The target was a DNA-binding XRE family transcriptional regulator from Bacillaceae, possibly a single domain of it.

Target sequence: MKELNNINEKLRYLRESNGLKSKFVAKKIGVSPGTYSEFETGKRNPRIEHLIVLRDLYNISLDDLFFNDIIAKRDLKQKECIS

Starting nanobody, numbered sequentially along the chain: QVQLQESGGGLVQAGGSLRLSCAASGSNFIIFNMGWYRQAPGKEREFVAGIGIRGGTRYADSVKGRFTISRDNAKNTVYLQMNSLKPEDTAVYYCAVYATPRDSSTGTYLPVTQYWGQGTQVTVSS

Folding the sequences together gives this model.
């Protein structure tokens, strides 16, 4: 399994694996689409307030953002509850 | 600013143990992830072990069962206990952290940045 090299690549992985557009994520964290693109390429680094919103958007832990691995998709059955 | 100081490297015979330490210092910062990387001569730097702010750990397959990472949040220090060392573990070991320093003049946190130590040599003789 490929390891990601840094948080910037992790952000791109998380967005793409969730089927989201850069413009949508940029709006969620309150930055321009250009600024968000720079977060993904590593030209700029996000601030903690951006990462807190992304943590909640992707429903992961803050630690999961900083590990360089591919995050296994969460088992949604535990959250959806049985009818 | 975050400064990292590694210690604990050295020369050890195969089968031996070493314990690396890395202390983070500076004014008014939050550390999120701490980890260890290594670079052997002629090879690219590779991940060894990492530990999150809540204690979750991750290891490279090559060191699983032999190396243990831990952290002491009160001391802003990460440790790597290396047991059953092999000549293949010979490398410069680097400490790295993700952290956000606080700008004391504005009271705001700077962008989250990865900081690196200077490295400590580990040499495992056969």
């Amino acid at each position: 399994m490929k390891e990601l090299n840094n948080i910037n690549e992790k952000l791109r992985y998380l967005r793409e694996s969730n089927g989201l557009k850069s413009k949508f994520v940029a709006k969620k964290i309150g930055v321009s689409p250009g600024t968000y693109s720079e977060f993904e390429t590593g030209k700029r680094n996000p601030r903690i307030e951006h990462l807190i919103v992304l943590r909640d958007l992707y429903n992961i832990s803050l630690d999961d953002l900083f590990f360089n691995d591919i995050i296994a998709k969460r088992d949604l059955k535990q959250k959806e509850c049985i009818s | 600013q975050v400064q990292l100081q590694e210690s604990g490297g050295g020369l050890v015979q195969a089968g031996g143990s070493l314990r690396l330490s890395c202390a983070a210092s500076g004014s008014n910062f939050i550390i999120f992830n701490m980890g260890w990387y290594r670079q052997a001569p002629g090879k690219e730097r590779e991940f060894v072990a990492g530990i999150g702010i809540r204690g979750g750990t991750r290891y490279a397959d090559s060191v699983k069962g032999r190396f243990t990472i831990s952290r002491d949040n009160a001391k802003n220090t990460v440790y790597l206990q290396m047991n059953s060392l092999k000549p293949e573990d010979t490398a410069v070991y680097y400490c790295a952290v993700y952290a956000t320093p606080r700008d004391s003049s504005t009271g705001t946190y700077l962008p989250v940045t990865q900081y690196w130590g200077q490295g400590t040599q580990v040499t495992v003789s056969s």

All structures and outcomes here were computed, and none was measured in an experiment.

## Design 1

With R54K, G56N, Y109E and P111Y, the nanobody ranked far lower than the starting design. Its Ile53 and Arg54 in CDR2 had made backbone hydrogen bonds to the target's Asp63, and Tyr109 in CDR3 had made one to the target's Arg47. All three disappeared, although Tyr111 kept the proline's packing. Since these bonds used the main chain, their loss suggested that the loops sat differently.

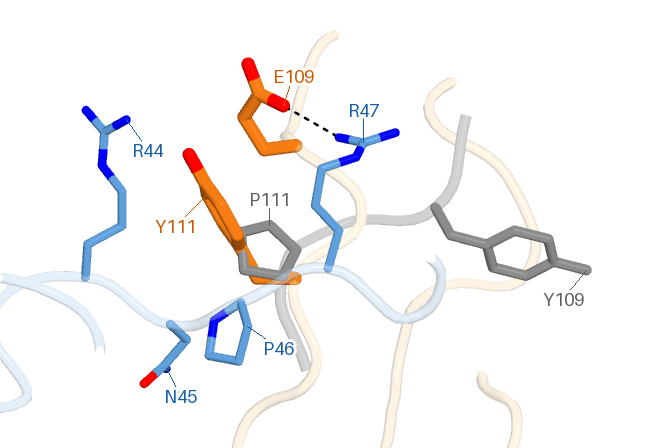
P111Y and Y109E near the target's Asn45, Pro46 and Arg47, with old side chains gray, new ones orange and target residues blue. In every panel, a dashed line is a polar contact in that particular model; the text follows the consensus of the predictions, so the two can differ.

## Design 2

I53L and R58Y, both in CDR2, were predicted to destabilize the complex greatly. Position 53 lost its backbone bond to the target's Asp63, and the pose shifted. Tyr58 hydrogen-bonded to Asp63 and packed against the target's Phe67 and Ile70, but a neutral ring could not reproduce the arginine's salt bridge with the target's Asp69.

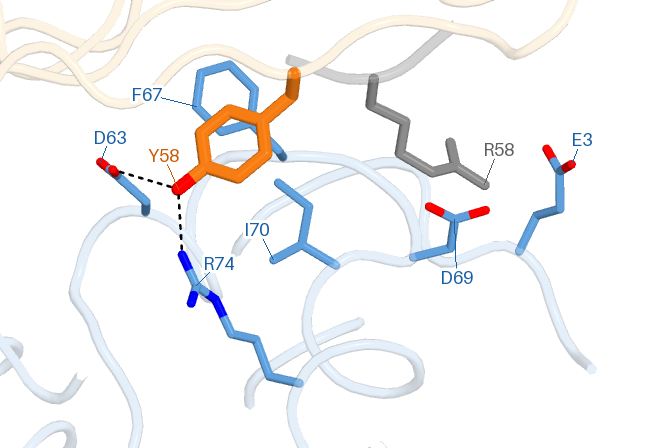
R58Y near the target's Asp63, Phe67, Asp69 and Ile70.

## Design 3

The combination of G50I, G52Y, G56K and V112Y ranked far lower, and no reliable binding pose emerged. The three CDR2 glycines had lain just at the edge of the target's Phe67, while Val112 in CDR3 had rested on the target's Ile48, Leu51 and Phe66. Every mutation added bulk, so crowding was a plausible cause.

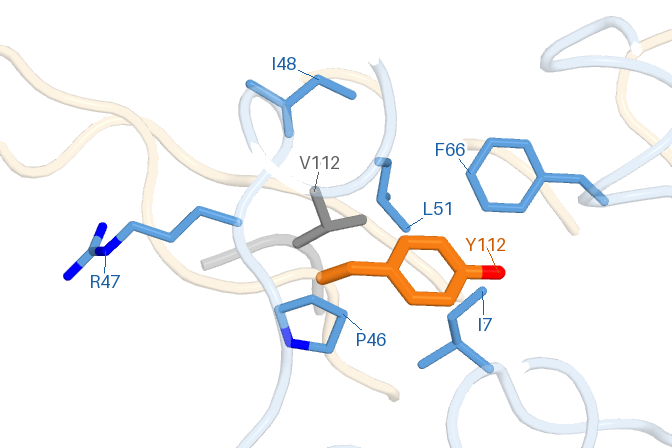
V112Y near the target's Ile48, Leu51 and Phe66.

## Design 4

N33Y, G50V, I53Y and P111N were predicted to be very harmful together. The model could not place this nanobody with confidence, leaving no new contacts to compare. Among the residues replaced, Asn33 in CDR1 had hydrogen-bonded to the backbone of the target's Phe66, and Pro111 had packed against the target's Asn45 and Arg47.

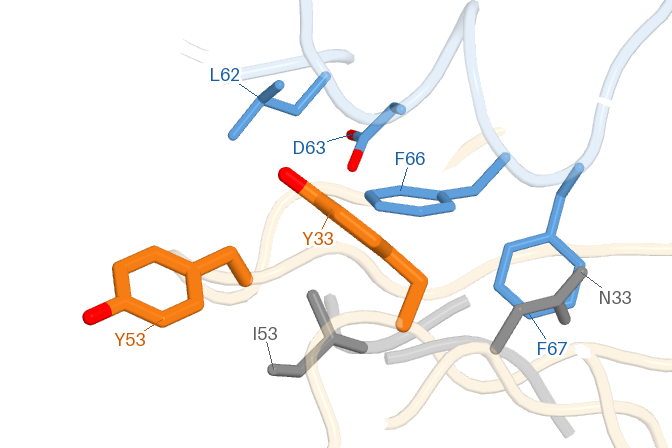
N33Y and I53Y near the target's Asp63, Phe66 and Phe67.

## Design 5

A design carrying F32I, R54M, L110N and P111K ranked far lower and had no dependable pose. Phe32 in CDR1 had covered the target's hydrophobic Ile48 and Phe66, whereas Leu110 had only grazed the target's Arg47. Lysine at 111 may have brought like charges together near that arginine, but its effect was not isolated.

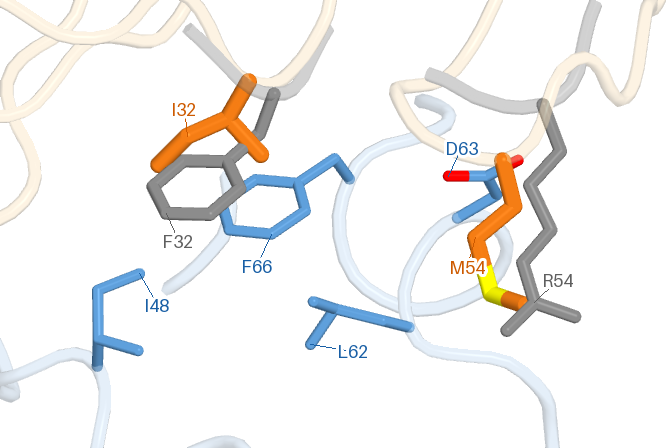
F32I and R54M near the target's Ile48, Asp63 and Phe66.

## Design 6

G50T, R54P, G56L and Y98R were predicted to destabilize the complex severely, and its geometry became uncertain. Tyr98 in CDR3 had done two jobs, packing on the target's Ile7 and Phe66 and hydrogen-bonding to the Ile7 backbone. A charged arginine seemed ill suited to that nonpolar patch. Proline at 54 also removed a backbone NH beside the target's Asp63.

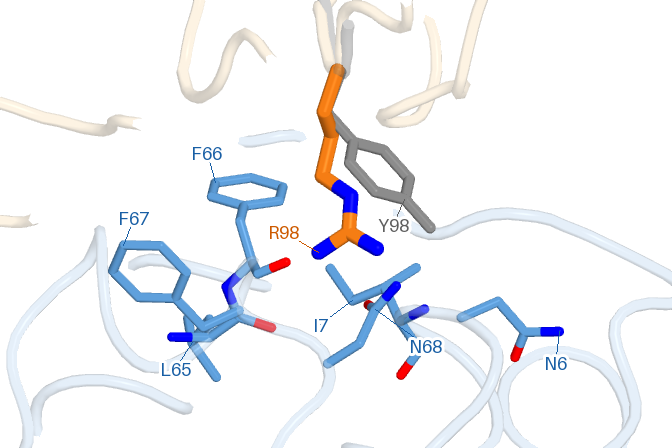
Y98R, laid onto the earlier design's pose, near the target's Ile7 and Phe66.

## Design 7

Introducing F32Y, I51T, G56L and V112P gave a much lower rank, with no trustworthy pose. The nanobody's Val112 had formed a backbone-to-backbone hydrogen bond with the target's Pro46. Neither partner could donate such a bond once both were prolines, which may have contributed alongside the other mutations.

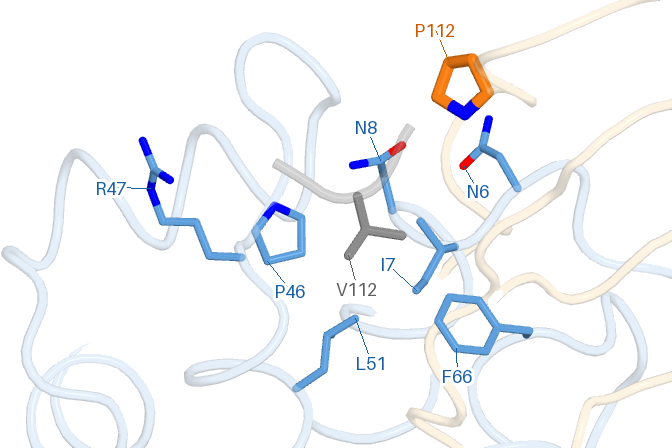
V112P, laid onto the earlier design's pose, near the target's Pro46, Leu51 and Phe66.

## Design 8

The set G50R, R54K, Y98V and Y109R was predicted to be very harmful, and the binding mode was unresolved. Valine lacked both the ring and the hydroxyl that Tyr98 had offered the target's Ile7. Arginine at 50 put a long side chain where there had been none, close to the target's Phe67.

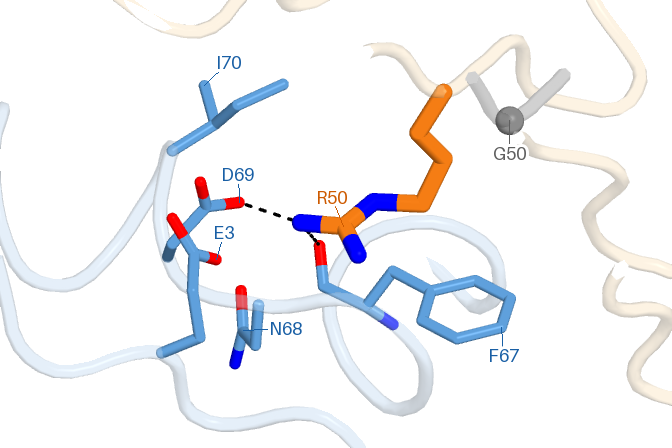
G50R near the target's Phe67, Asn68 and Asp69.

## Design 9

I51F, T57V, R58H and P111T ranked lower than the starting design. Like tyrosine before it, His58 gave up the salt bridge with the target's Asp69 and gained a hydrogen bond to Asp63. The nanobody's Thr111 packed on the target's Asn45 and Pro46 but no longer on Arg47, while positions 51 and 57 stayed peripheral. A new salt bridge from the nanobody's Asp61 to the target's Lys73 evidently did not compensate.

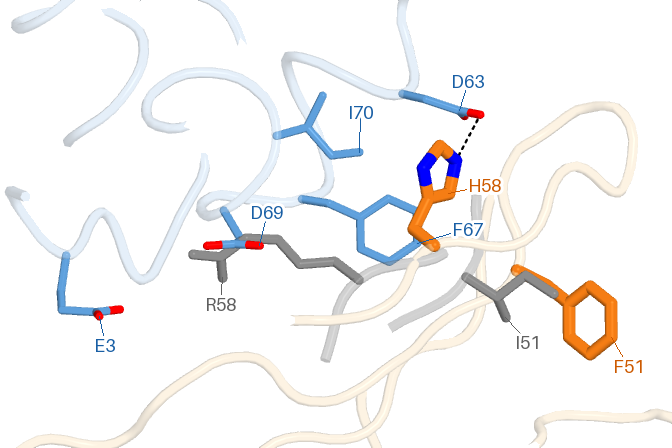
R58H and I51F near the target's Asp63, Phe67, Asp69 and Ile70.

## Design 10

Together, F32L, I53L, R58D and Y109F were predicted to destabilize the complex greatly, leaving no credible pose. R58D reversed the charge facing the target's Asp69, so an attraction probably became a repulsion. The three milder mutations could not be judged separately.

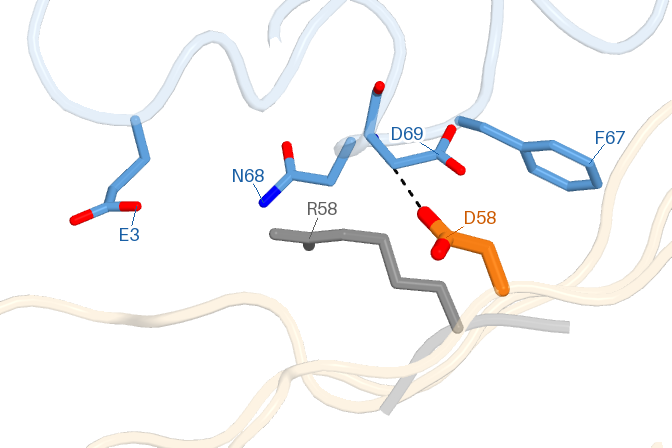
R58D near the target's Phe67 and Asp69.

## Design 11

I53K and T108I ranked higher than the start, and this became the best design so far. Lys53 kept the backbone bond to the target's Asp63, and Ile108 in CDR3 came into light contact with the target's Arg47. The nanobody's Asn33 now hydrogen-bonded to the Asp63 backbone. A positive charge may have suited this acidic neighborhood, although no new salt bridge appeared.

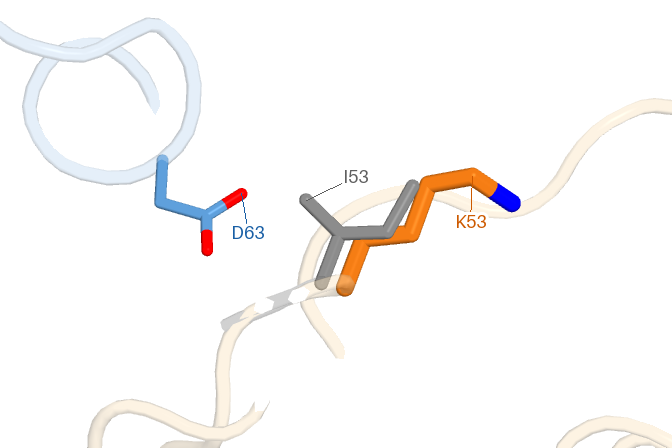
I53K beside the target's Asp63.

## Design 12

Added to Design 11, N33F, R54W, G56S and V112L were predicted to stabilize the complex. The pose shifted, and Phe33 exchanged the asparagine's hydrogen bond for packing against both Phe66 and Phe67 of the target. Trp54 kept its backbone bond to the target's Asp63 and packed on Leu62 and Asp63. Ser56 bonded to that aspartate through both backbone and hydroxyl, and the nanobody's Gly55 added another backbone bond.

In CDR3, Leu112 kept the bond to the target's Pro46 and gained one to Asn45, though it packed less widely than valine. The fuller set of donors around Asp63 and the added aromatic packing probably both mattered. All four mutations were carried forward.

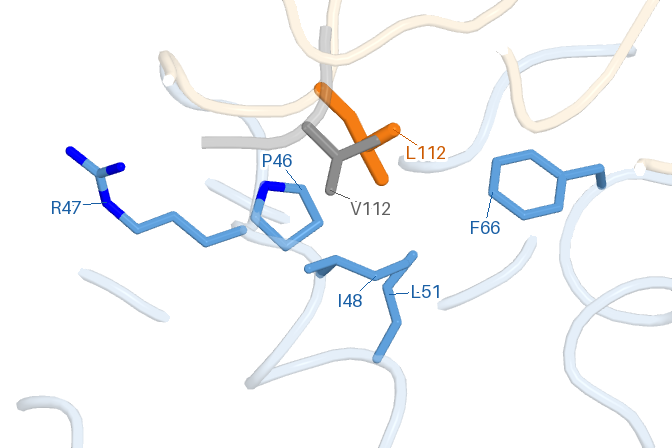
V112L near the target's Pro46, Ile48, Leu51 and Phe66.

## Design 13

S56H and Q114W ranked far lower than Design 12. His56 retained the backbone bond to the target's Asp63 but lost the one made by the serine hydroxyl. Trp114 in CDR3 gained packing on the target's Asn5, yet Tyr98 lost its bond to the target's Ile7 and Leu112 came away from the target's Phe66. The new contact appeared to be a poor trade for these central ones.

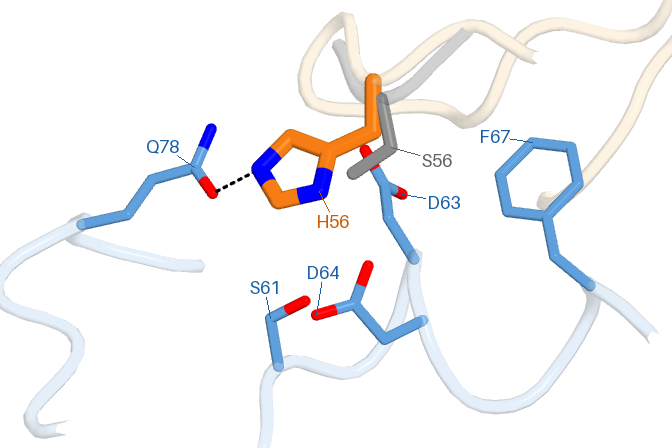
S56H near the target's Asp63, Asp64 and Phe67, with the old nanobody laid onto the new pose.

## Design 14

F33L, L110I, L112W and T113H were predicted to do considerable harm. Leu33 still met the target's Phe66 and Phe67, and Trp112 touched more of the target than leucine had, including Ile7 and Leu51. However, position 112 lost both backbone hydrogen bonds, the pose shifted, and Tyr98 lost its hold on the target's Ile7. The large indole may have pushed CDR3 out of register.

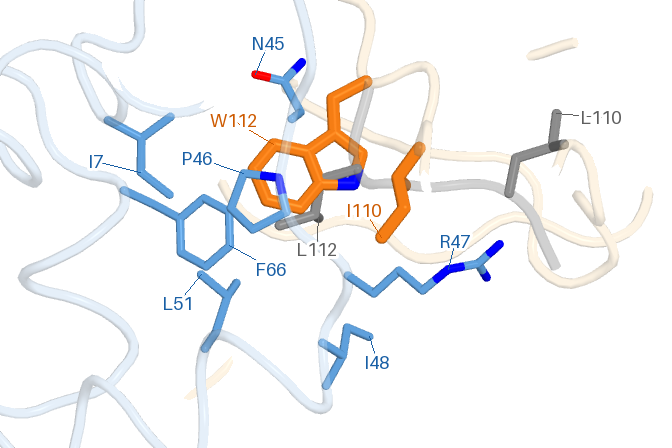
L112W and L110I near the target's Ile7, Asn45, Pro46, Arg47 and Phe66.

## Design 15

With F32W, G52P, S56D and Y59D, the design ranked far lower. Trp32 extended to the target's Leu62, and Pro52 pressed against the target's Asp63 and Phe67. Meanwhile Asp56 lost all of the serine's contacts with Asp63, as might be expected of two neighboring carboxylates. The nanobody's Lys53 also lost its backbone bond to that residue, while position 59 remained out of contact.

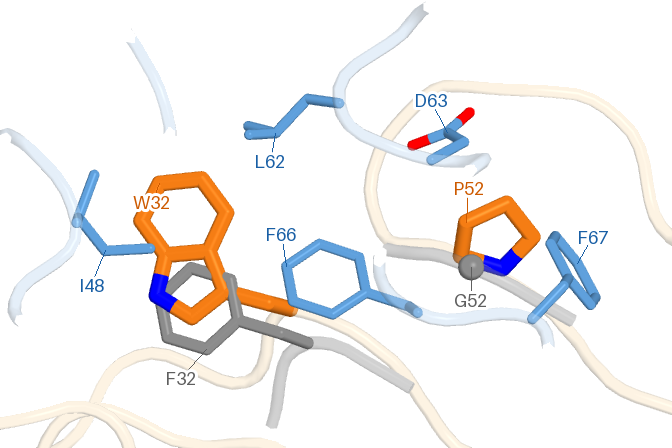
F32W and G52P near the target's Ile48, Leu62, Asp63, Phe66 and Phe67.

## Design 16

F33Y, G50N, Y109R and Q114K were predicted to destabilize the complex severely, and no pose could be assigned reliably. Tyr33 added a hydroxyl where the phenylalanine had met the target's nonpolar Phe66 and Phe67. Arg109 placed a positive charge at a position that had bonded to the target's Arg47. Either could have hurt, as could filling the space at Gly50.

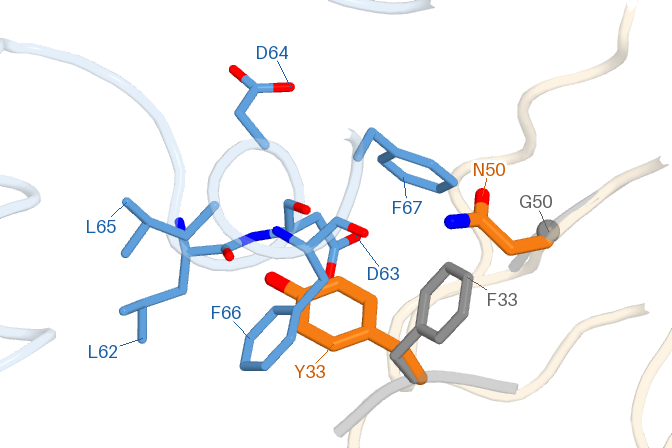
F33Y and G50N, laid onto the earlier design's pose, near the target's Asp63, Phe66 and Phe67.

## Design 17

A much lower rank followed F32L, F33N, K53L and W54D, again without a convincing pose. The mutations removed the aromatic rings that had packed on the target's Ile48, Leu62, Phe66 and Phe67. They also swapped a positive charge for a negative one in the loop holding the target's Asp63, which was probably unfavorable.

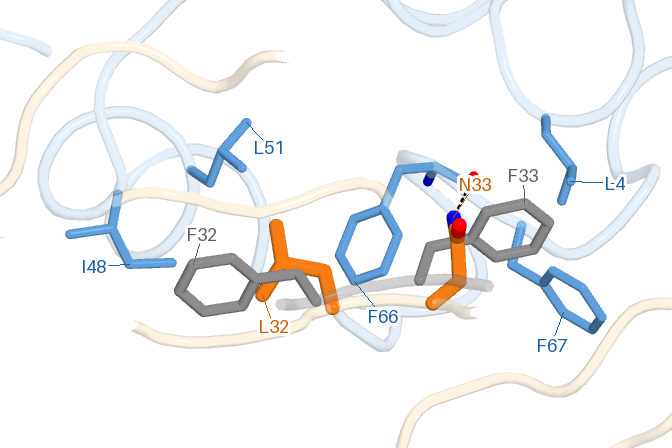
F33N and F32L near the target's Ile48, Phe66 and Phe67.

## Design 18

F32L, T100S, R102I and P111A were predicted to be helpful, and replaced Design 12 as the best design so far. Leu32 preserved the packing on the target's Ile48 and Phe66, so leucine was acceptable here despite its presence in two low-ranking designs. The nanobody's Ser100 and Ile30 now also packed on Ile48.

Ala111 only brushed the target's Arg47, Tyr109 lost its backbone bond to that residue, and Ile102 made no lasting contact. The smaller side chains may have let CDR1 and CDR3 close around Ile48, though no single mutation could be credited.

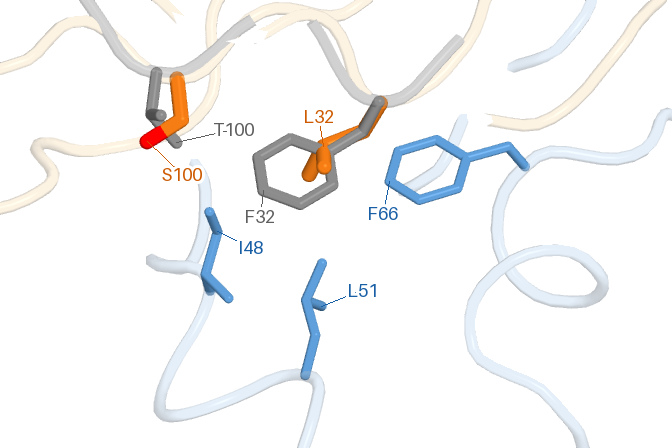
F32L and T100S near the target's Ile48, Leu51 and Phe66.

## Design 19

G52A and Y109F ranked far lower than Design 18. Phe109 packed on the target's Ile48 just as the tyrosine had. Ala52 gained contact with the target's Asp63 and Phe67, but Lys53 lost its backbone bond to Asp63. The same had happened with proline at 52, suggesting that even a methyl group disturbed this loop, although a role for the missing tyrosine hydroxyl could not be excluded.

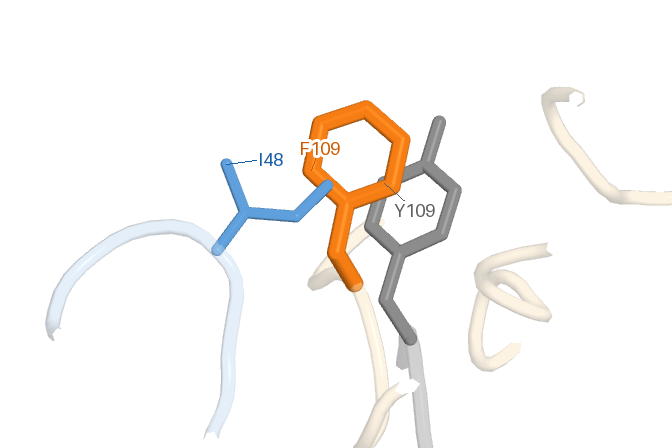
Y109F beside the target's Ile48.

## What the predictions favored

Design 18 was the best overall and ranked far higher than the start, with a confidently predicted interface. It carried F32L, N33F, I53K, R54W, G56S, T100S, R102I, T108I, P111A and V112L.

Final sequence: QVQLQESGGGLVQAGGSLRLSCAASGSNFIILFMGWYRQAPGKEREFVAGIGKWGSTRYADSVKGRFTISRDNAKNTVYLQMNSLKPEDTAVYYCAVYASPIDSSTGIYLALTQYWGQGTQVTVSS

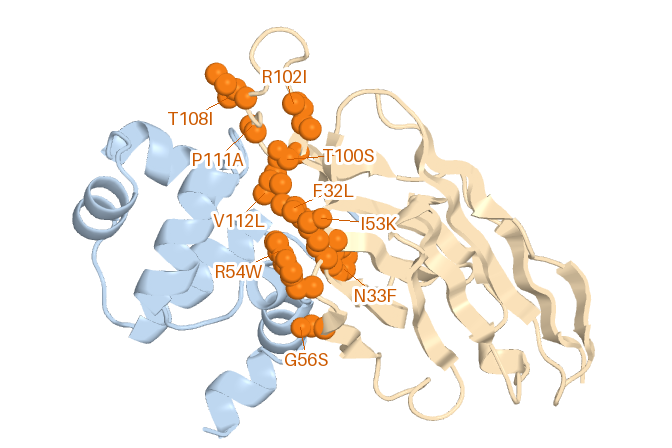
The whole final complex, with the target pale blue, the nanobody pale orange and side chains that differ from the start as orange spheres.

The predictions favored hydrophobic cover over the target's Ile48, Leu51, Phe66 and Phe67. The nanobody supplied it with leucines at 32 and 112 and phenylalanine at 33, while Ile30, Ser100 and Tyr109 surrounded Ile48. Tyr98 joined ring packing on the target's Ile7 and Phe66 with hydrogen bonds to the Asn5 and Ile7 backbone.

The main polar anchor was the target's Asp63, held by the backbone of nanobody residues 53 to 56 and the small hydroxyl side chain of Ser56. Beside it, Trp54 covered the target's Leu62, and the positively charged Arg58 paired with the target's Asp64. The backbone of Leu112 provided a second anchor at the target's Asn45 and Pro46.

Judging from mutations made in groups, the predictions favored keeping Gly50, Gly52, Arg58, Tyr98 and Tyr109. They disfavored acidic residues in CDR2, large side chains at 56, and proline or an aromatic ring at 112. Extra packing that came at the expense of the backbone hydrogen bonds was repeatedly associated with a lower rank.